Q: The target is a cytoplasmic protein from Phyllobacterium: MSMNEWKKERGAFLAAKSVREGEARQRLALQIFCNVDLDELLVQDEASRIHMCRRLTRLMERERLKGTNGHWSYDLNRHIGLKQALDALLARAKPRRVI

The starting binder is an antibody Fv: VH: QVQLQQSGAELVRPGTSVKVSCKASGYTSTFPPIEWIKQRPGQGLEWIGVISADFGMANYNEKFRVKATLTADKSSSTAYMQLSSLTSDDSAVYFCARYGFDYWGQGTLVTVSA VL: DIVMTQAAPSVPVTPGESVSISCRSSKSLISVFGFNDLFWFLQRPGQSPQVLIYRASKRISGVPDRFSGSGSGTAFTLRISRVEAEDVGVYYCMQNLGVPYTFGSGTRLEIK

Here is the predicted structure of the unmutated complex.
């Protein structure tokens, strides 16, 4: 095994580890701010995932409007958490194919 | 792993301003929202606010809306807190923490000598 | 603002014994998701706070299972079983139900 092959293999390993650690931290924030367990939700049926997407969308839009209107109860952390949860759920759900 | 490194201790006079920095480092591709927390010597904790460079927004505890200004530089992954019109009540350790509160900076001691 | 009250400023404990630390909120902390938006932090001498518990009862990864959180609504408890010397410090509760986030005044755990 050449030194260049070893360095390339190590680089790929470290990059994959870094991605997994970032995903774990994002999942904790989702649990804290909006009670989303992505792993649990992704094993449920499509109807359950669609329901959660709709709920997150309504909650996010409500928080966004508070921010837009300068409402005293606006919570930026909640707004970010809702957006991140929705984005993560949509990114993992495959779009339905239209034949 | 994310690490938050804060700027060093500050000794300043009343009526001046000070700017504390909090640099995020590690593997993250996204600069996280940064929370700021005040701790007066021998006393409890007060949430100051949060800054998100990605959202381009900050959210403040109303108590600190005039005292503190939160900014961030996405390119350097650094958040800043400027404290204005300093008084002895502003003497404290100031912490930054990332969104979710699971990682904290080491704290920056600000001493306002009257 | 939601007021967080930790009635005991300090609690003495003999190593190996259990202790409970109380926290009360001026308002129910149950969120729209049905969970309690409450953290517990430990600040050891000379260190930054570290999170132990989120959502009143969920341990952060790496926190020993002798730390447990319980309670709901307006009354919460952190229980520390078999207290060790490394558990010395100040324990804070914090609510994140609404802005501004607010902390309790802290409870110092002291050996003896």
């Amino acid at each position: 095994m050449s030194m260049n092959e070893w360095k390339k293999e190590r680089g790929a390993f470290l990059a994959a580890k870094s991605v997994r650690e970032g995903e774990a931290r994002q999942r904790l924030a989702l649990q804290i701010f909006c009670n989303v367990d992505l792993d649990e939700l992704l094993v449920q049926d499509e109807a359950s995932r669609i329901h959660m997407c709709r709920r997150l969308t309504r909650l996010m839009e409500r928080e966004r409007l508070k921010g837009t209107n300068g409402h005293w109860s606006y919570d930026l952390n909640r707004h970010i958490g809702l957006k991140q949860a929705l984005d993560a759920l949509l990114a993992r759900a495959k779009p339905r194919r239209v034949i | 792993q994310v690490q938050l490194q804060q700027s060093g201790a500050e000794l300043v006079r009343p009526g001046t301003s000070v700017k504390v920095s909090c640099k995020a480092s590690g593997y993250t591709s996204t600069f996280p929202p940064i929370e700021w927390i005040k701790q007066r010597p021998g006393q409890g904790l007060e949430w100051i606010g949060v800054i998100s460079a990605d959202f381009g927004m900050a959210n403040y505890n109303e108590k600190f809306r005039v005292k503190a200004t939160l900014t961030a530089d996405k390119s350097s992954s650094t958040a800043y807190m400027q404290l204005s019109s300093l008084t002895s009540d502003d003497s404290a350790v100031y912490f930054c923490a990332r969104y979710g509160f699971d990682y904290w900076g080491q704290g920056t001691l600000v001493t306002v000598s009257a | 603002d939601i007021v967080m009250t930790q009635a005991a400023p300090s609690v003495p404990v003999t190593p190996g014994e259990s202790v409970s630390i109380s926290c009360r909120s001026s308002k129910s902390l149950i969120s729209v998701f049905g969970f309690n938006d409450l953290f517990w932090f430990l600040q050891r001498p000379g260190q930054s706070p570290q999170v132990l518990i989120y959502r009143a009862s969920k341990r952060i990864s790496g926190v020993p299972d002798r730390f447990s959180g319980s309670g709901s609504g307006t009354a919460f408890t952190l229980r520390i079983s078999r207290v060790e010397a490394e558990d010395v410090g100040v324990y804070y509760c914090m609510q994140n139900l609404g802005v501004p986030y607010t902390f309790g005044s802290g409870t110092r755990l002291e050996i003896k």

Where do they meet?

A: On a mostly helical surface, where the target's nonpolar Leu28, Ile32, Phe33, Leu59, Leu76 and Ile80 lie among polar residues such as Arg25, Asn35, Asp75 and Asn77. All structures and binding effects here are computed, not measured. Binder residues are marked VH or VL, and numbering runs sequentially along each chain.

Q: What does VH N59W do in the first round?

A: VH Asn59, in CDR-H2, rests against target Leu76 and hydrogen-bonds to its backbone. The mutant ranks far lower than the starting design, which remains the incumbent. No reliable pose emerges, but tryptophan is probably too bulky to reproduce the small amide's approach to the backbone.

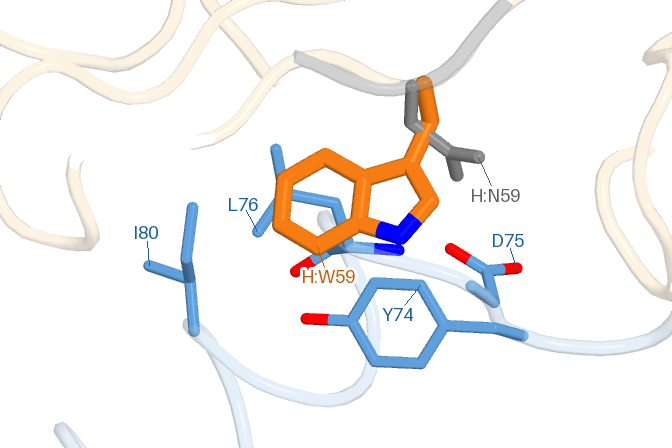
VH N59W overlaid on the earlier pose, with the old side chain gray, the new one orange, and target Tyr74, Asp75, Leu76 and Ile80 blue. Dashes in these pictures mark polar contacts in a single prediction; the text goes by what most predictions agree on, which may be fewer bonds.

Q: What about VH F55S, in the same loop?

A: VH Phe55 lies across target Leu76, His79, Ile80 and Lys83. Serine is predicted to be very damaging. Its contacts are uncertain, though such a small polar group would presumably leave that largely nonpolar patch uncovered.

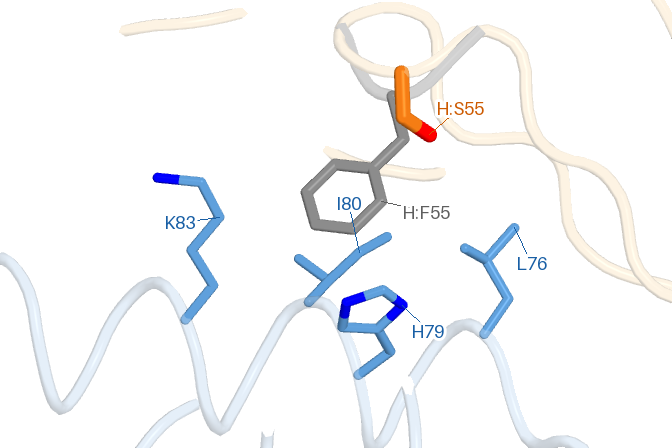
VH F55S overlaid on the earlier pose, beside target Leu76, His79, Ile80 and Lys83.

Q: And VH F55N?

A: This replaces the same ring with an amide, and it too comes out far behind the incumbent in the prediction. The complex cannot be placed with confidence. Asparagine likely shares serine's drawback, being too short and polar to cover target Leu76 and Ile80.

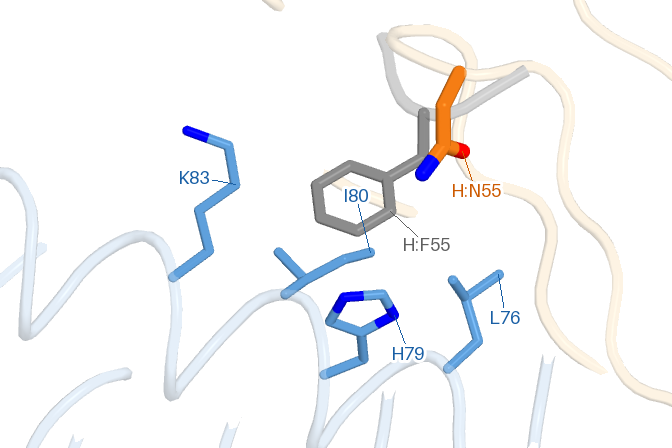
VH F55N superimposed on the earlier pose, with target Leu76, His79, Ile80 and Lys83.

Q: How does VH F55Y fare?

A: The mutation adds a hydroxyl to the ring covering that patch. It ranks lower than the incumbent, though less severely than serine or asparagine. There is no trustworthy pose to inspect; the ring may preserve some packing while the hydroxyl fits poorly in this version of the interface.

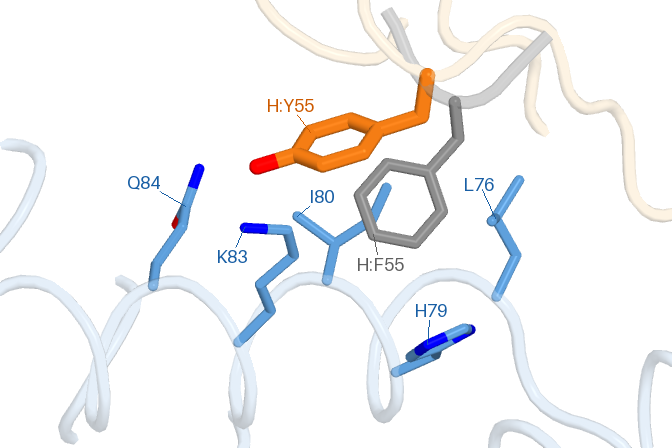
VH F55Y beside target Leu76, His79, Ile80, Lys83 and Gln84.

Q: What happens with VH P33S?

A: VH Pro33, in CDR-H1, touches target Ile80. The serine variant is predicted to bind more weakly and is not kept. Its placement is uncertain, but a polar hydroxyl may be a poor neighbour for isoleucine.

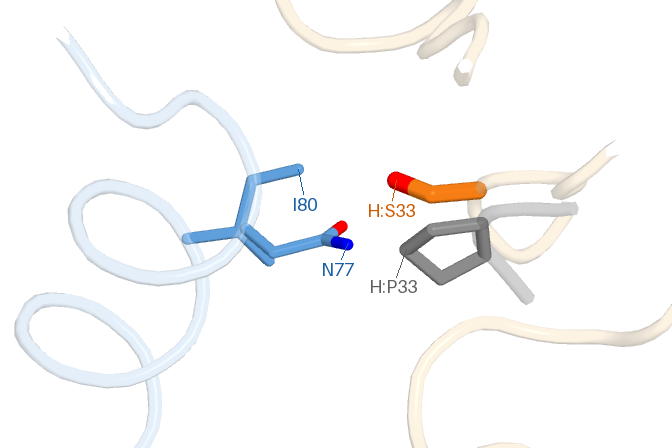
VH P33S near target Asn77 and Ile80.

Q: On the other chain, what does VL Y101K do?

A: VL Tyr101, in CDR-L3, sits against target Asp75 and Asn77 and hydrogen-bonds to both. Lysine ranks far lower and yields no dependable pose. A positive charge might seem to suit aspartate, but a flexible chain probably cannot replace a rigid ring that both packs and positions a hydrogen-bonding group.

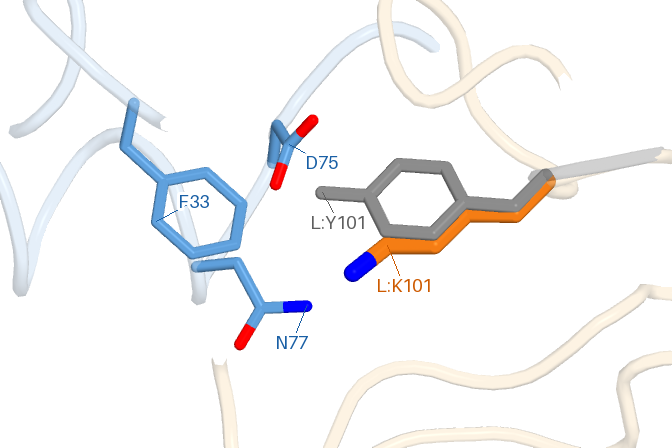
VL Y101K overlaid on the earlier pose, with target Phe33, Asp75 and Asn77.

Q: And VL V32L?

A: In CDR-L1, VL Val32 contacts target Leu59, while its backbone hydrogen-bonds to target Arg55. Leucine is predicted to be tolerated, with no clear gain, so valine stays. The Leu59 contact disappears but the hydrogen bond survives, suggesting that the backbone matters more here than the choice between these side chains.

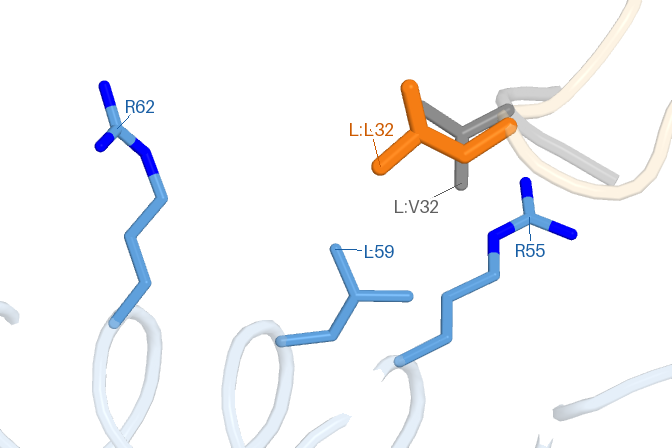
VL V32L with target Arg55, Leu59 and Arg62.

Q: VH R98E reverses a charge. What follows?

A: VH Arg98, in CDR-H3, touches target Arg25, bringing like charges together. The mutant ranks about level with the incumbent and is not carried forward. Glutamate does form a salt bridge with Arg25, so the contacts alone do not explain the result. The cost of stripping water from the charges may cancel their attraction.

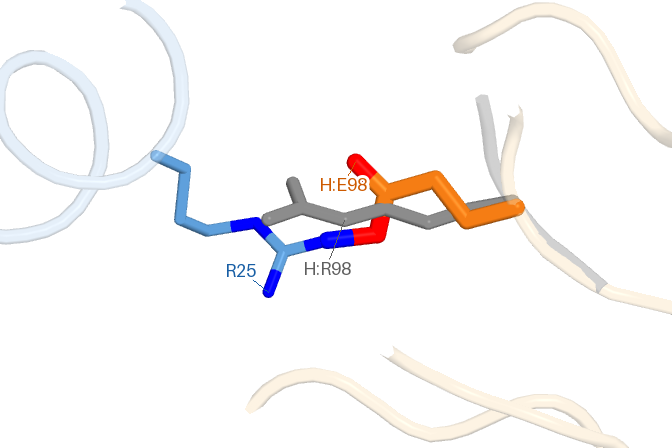
VH R98E next to target Arg25.

Q: What does VH F55L show?

A: It puts an aliphatic side chain where the ring meets target Leu76, His79, Ile80 and Lys83. Leucine comes out behind in the prediction, by less than serine or asparagine. Without a reliable pose, the tentative reading is that nonpolar bulk only partly substitutes for a broad, flat ring.

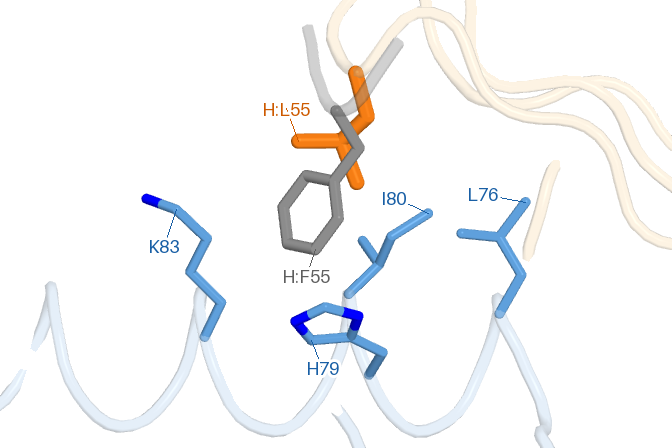
VH F55L among target Leu76, His79, Ile80 and Lys83.

Q: How about VL V99H?

A: VL Val99, in CDR-L3, leans on target Asp75. Histidine ranks lower, leaving the starting design in place. It touches target Asp75 and Leu76 and hydrogen-bonds to Asp75, Asn77 and the Leu76 backbone. However, VH Asn59 loses its bond to that backbone, VL Tyr101 its bond to Asn77, and VL Val32 its contact with target Leu59. The new bonds seem to displace ones that served better.

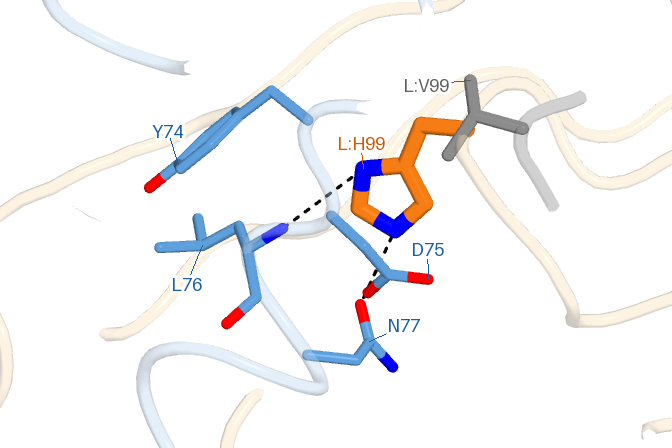
VL V99H with target Tyr74, Asp75, Leu76 and Asn77.

Q: What is the effect of VH D102L?

A: VH Asp102, in CDR-H3, lies against target Leu28. The mutant is predicted to bind more tightly and becomes the incumbent. Leucine meets the same residue, probably a better match because it sets hydrocarbon against hydrocarbon without burying a charge. Elsewhere, VH Arg98 no longer holds its charge near target Arg25, which may also help, while packing is lost between VH Pro33 and target Ile80 and between VH Val50 and target Asn77.

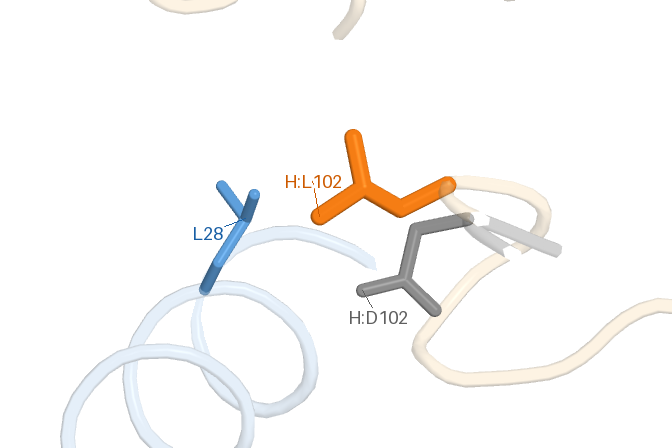
VH D102L beside target Leu28.

Q: With that leucine in place, what does VH P33A do?

A: VH Pro33 now only grazes target Asn77 and Ile80. Alanine comes out ahead in the prediction and is kept. It has just as little contact itself, but nearby VH Phe31 gains packing against target Ala29, Phe33 and Ile80, while VH Tyr27 loses a backbone hydrogen bond to target Ser18. Removing proline may let the loop settle differently. Serine's earlier result could reflect its polarity or the absence of VH Leu102.

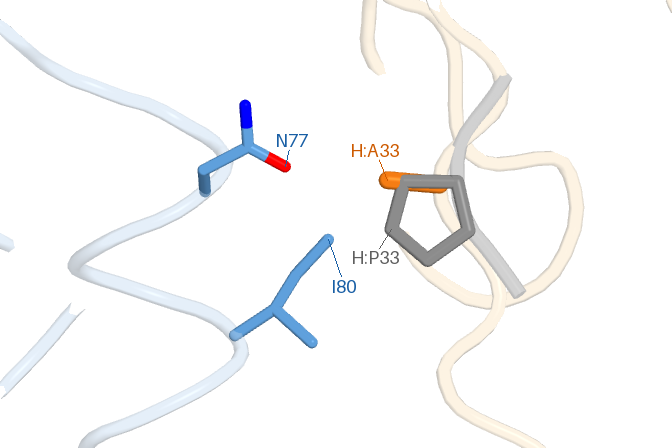
VH P33A near target Asn77 and Ile80.

Q: And VH F55Y, this time on the current incumbent?

A: VH Phe55 still covers target Leu76, His79, Ile80 and Lys83. In this round tyrosine is predicted to be advantageous, and it is carried forward. Its own packing narrows to Ile80 and Lys83, while VH Phe31 gains target Asn77 and Gln84, and VL Val32 regains target Leu59. VH Pro32 loses contact with target Ile80, and VL Phe33 with target Cys34. Since the same mutation ranks lower on the starting design, the two intervening changes probably reshape the interface enough to accommodate the hydroxyl.

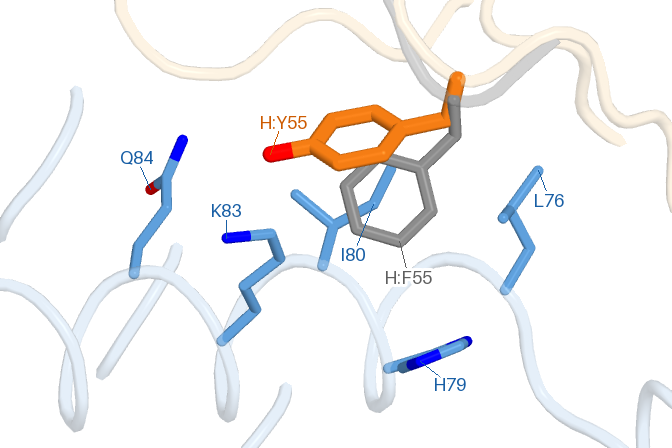
VH F55Y with target Leu76, His79, Ile80, Lys83 and Gln84.

Q: What comes of VL N96H?

A: VL Asn96, in CDR-L3, hydrogen-bonds to the backbone of target Ile32. The mutation is predicted to be damaging, so asparagine stays. Histidine trades that bond for contact with target Phe33, and the pose shifts. VH Thr30 loses its hold on target Gly22 and Gln84, which pass to VH Tyr27 and Ser29 respectively, and VH Phe31 reaches target Gln26. The small amide likely helps keep the Fv in register.

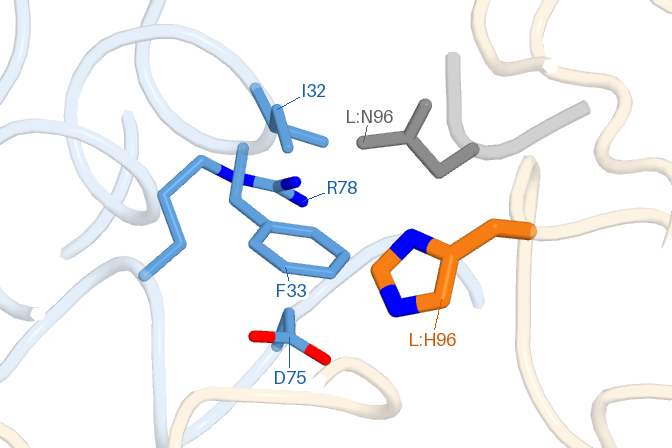
VL N96H among target Ile32, Phe33, Asp75 and Arg78.

Q: And VL K58R?

A: VL Lys58, in CDR-L2, scarcely reaches target Gln31. Predicted binding is essentially unchanged, and the incumbent stands. Arginine is equally peripheral and carries the same charge, which probably explains the lack of effect.

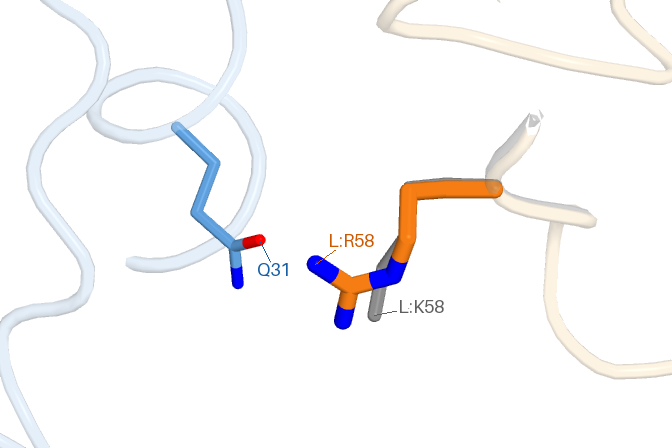
VL K58R near target Gln31.

Q: Which design ranks highest overall?

A: The one combining VH D102L, P33A and F55Y, which ranks far higher than the start and has a confidently predicted interface: VH: QVQLQQSGAELVRPGTSVKVSCKASGYTSTFPAIEWIKQRPGQGLEWIGVISADYGMANYNEKFRVKATLTADKSSSTAYMQLSSLTSDDSAVYFCARYGFLYWGQGTLVTVSA VL: DIVMTQAAPSVPVTPGESVSISCRSSKSLISVFGFNDLFWFLQRPGQSPQVLIYRASKRISGVPDRFSGSGSGTAFTLRISRVEAEDVGVYYCMQNLGVPYTFGSGTRLEIK

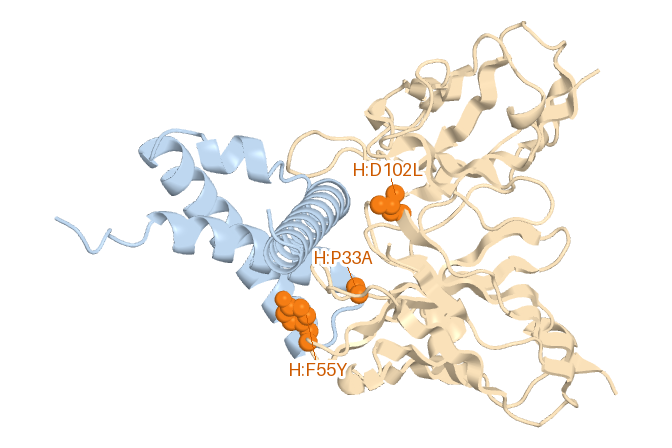
The whole final complex, with the target pale blue, the binder pale orange and the side chains that differ from the start as orange spheres.

Q: What does this target want from a binder?

A: The predictions favor nonpolar cover for its helices: leucine at VH 102 against target Leu28, and an aromatic ring at VH 55 over target Ile80 and Lys83, with tyrosine preferred once the other two mutations are present. Alongside that leucine they favor alanine at VH 33, apparently because it lets VH Phe31 pack against the target.

They also favor keeping the polar anchors: VH Asn59 at the target's Leu76 backbone, VL Asn96 at its Ile32 backbone, and VL Tyr101 at its Asp75 and Asn77. They argue against bulky rings in place of those asparagines, lysine at VL 101, small polar residues at VH 55, and a histidine at VL 99 that competes for partners already satisfied. An added salt bridge or hydrogen bond does not by itself mean tighter predicted binding.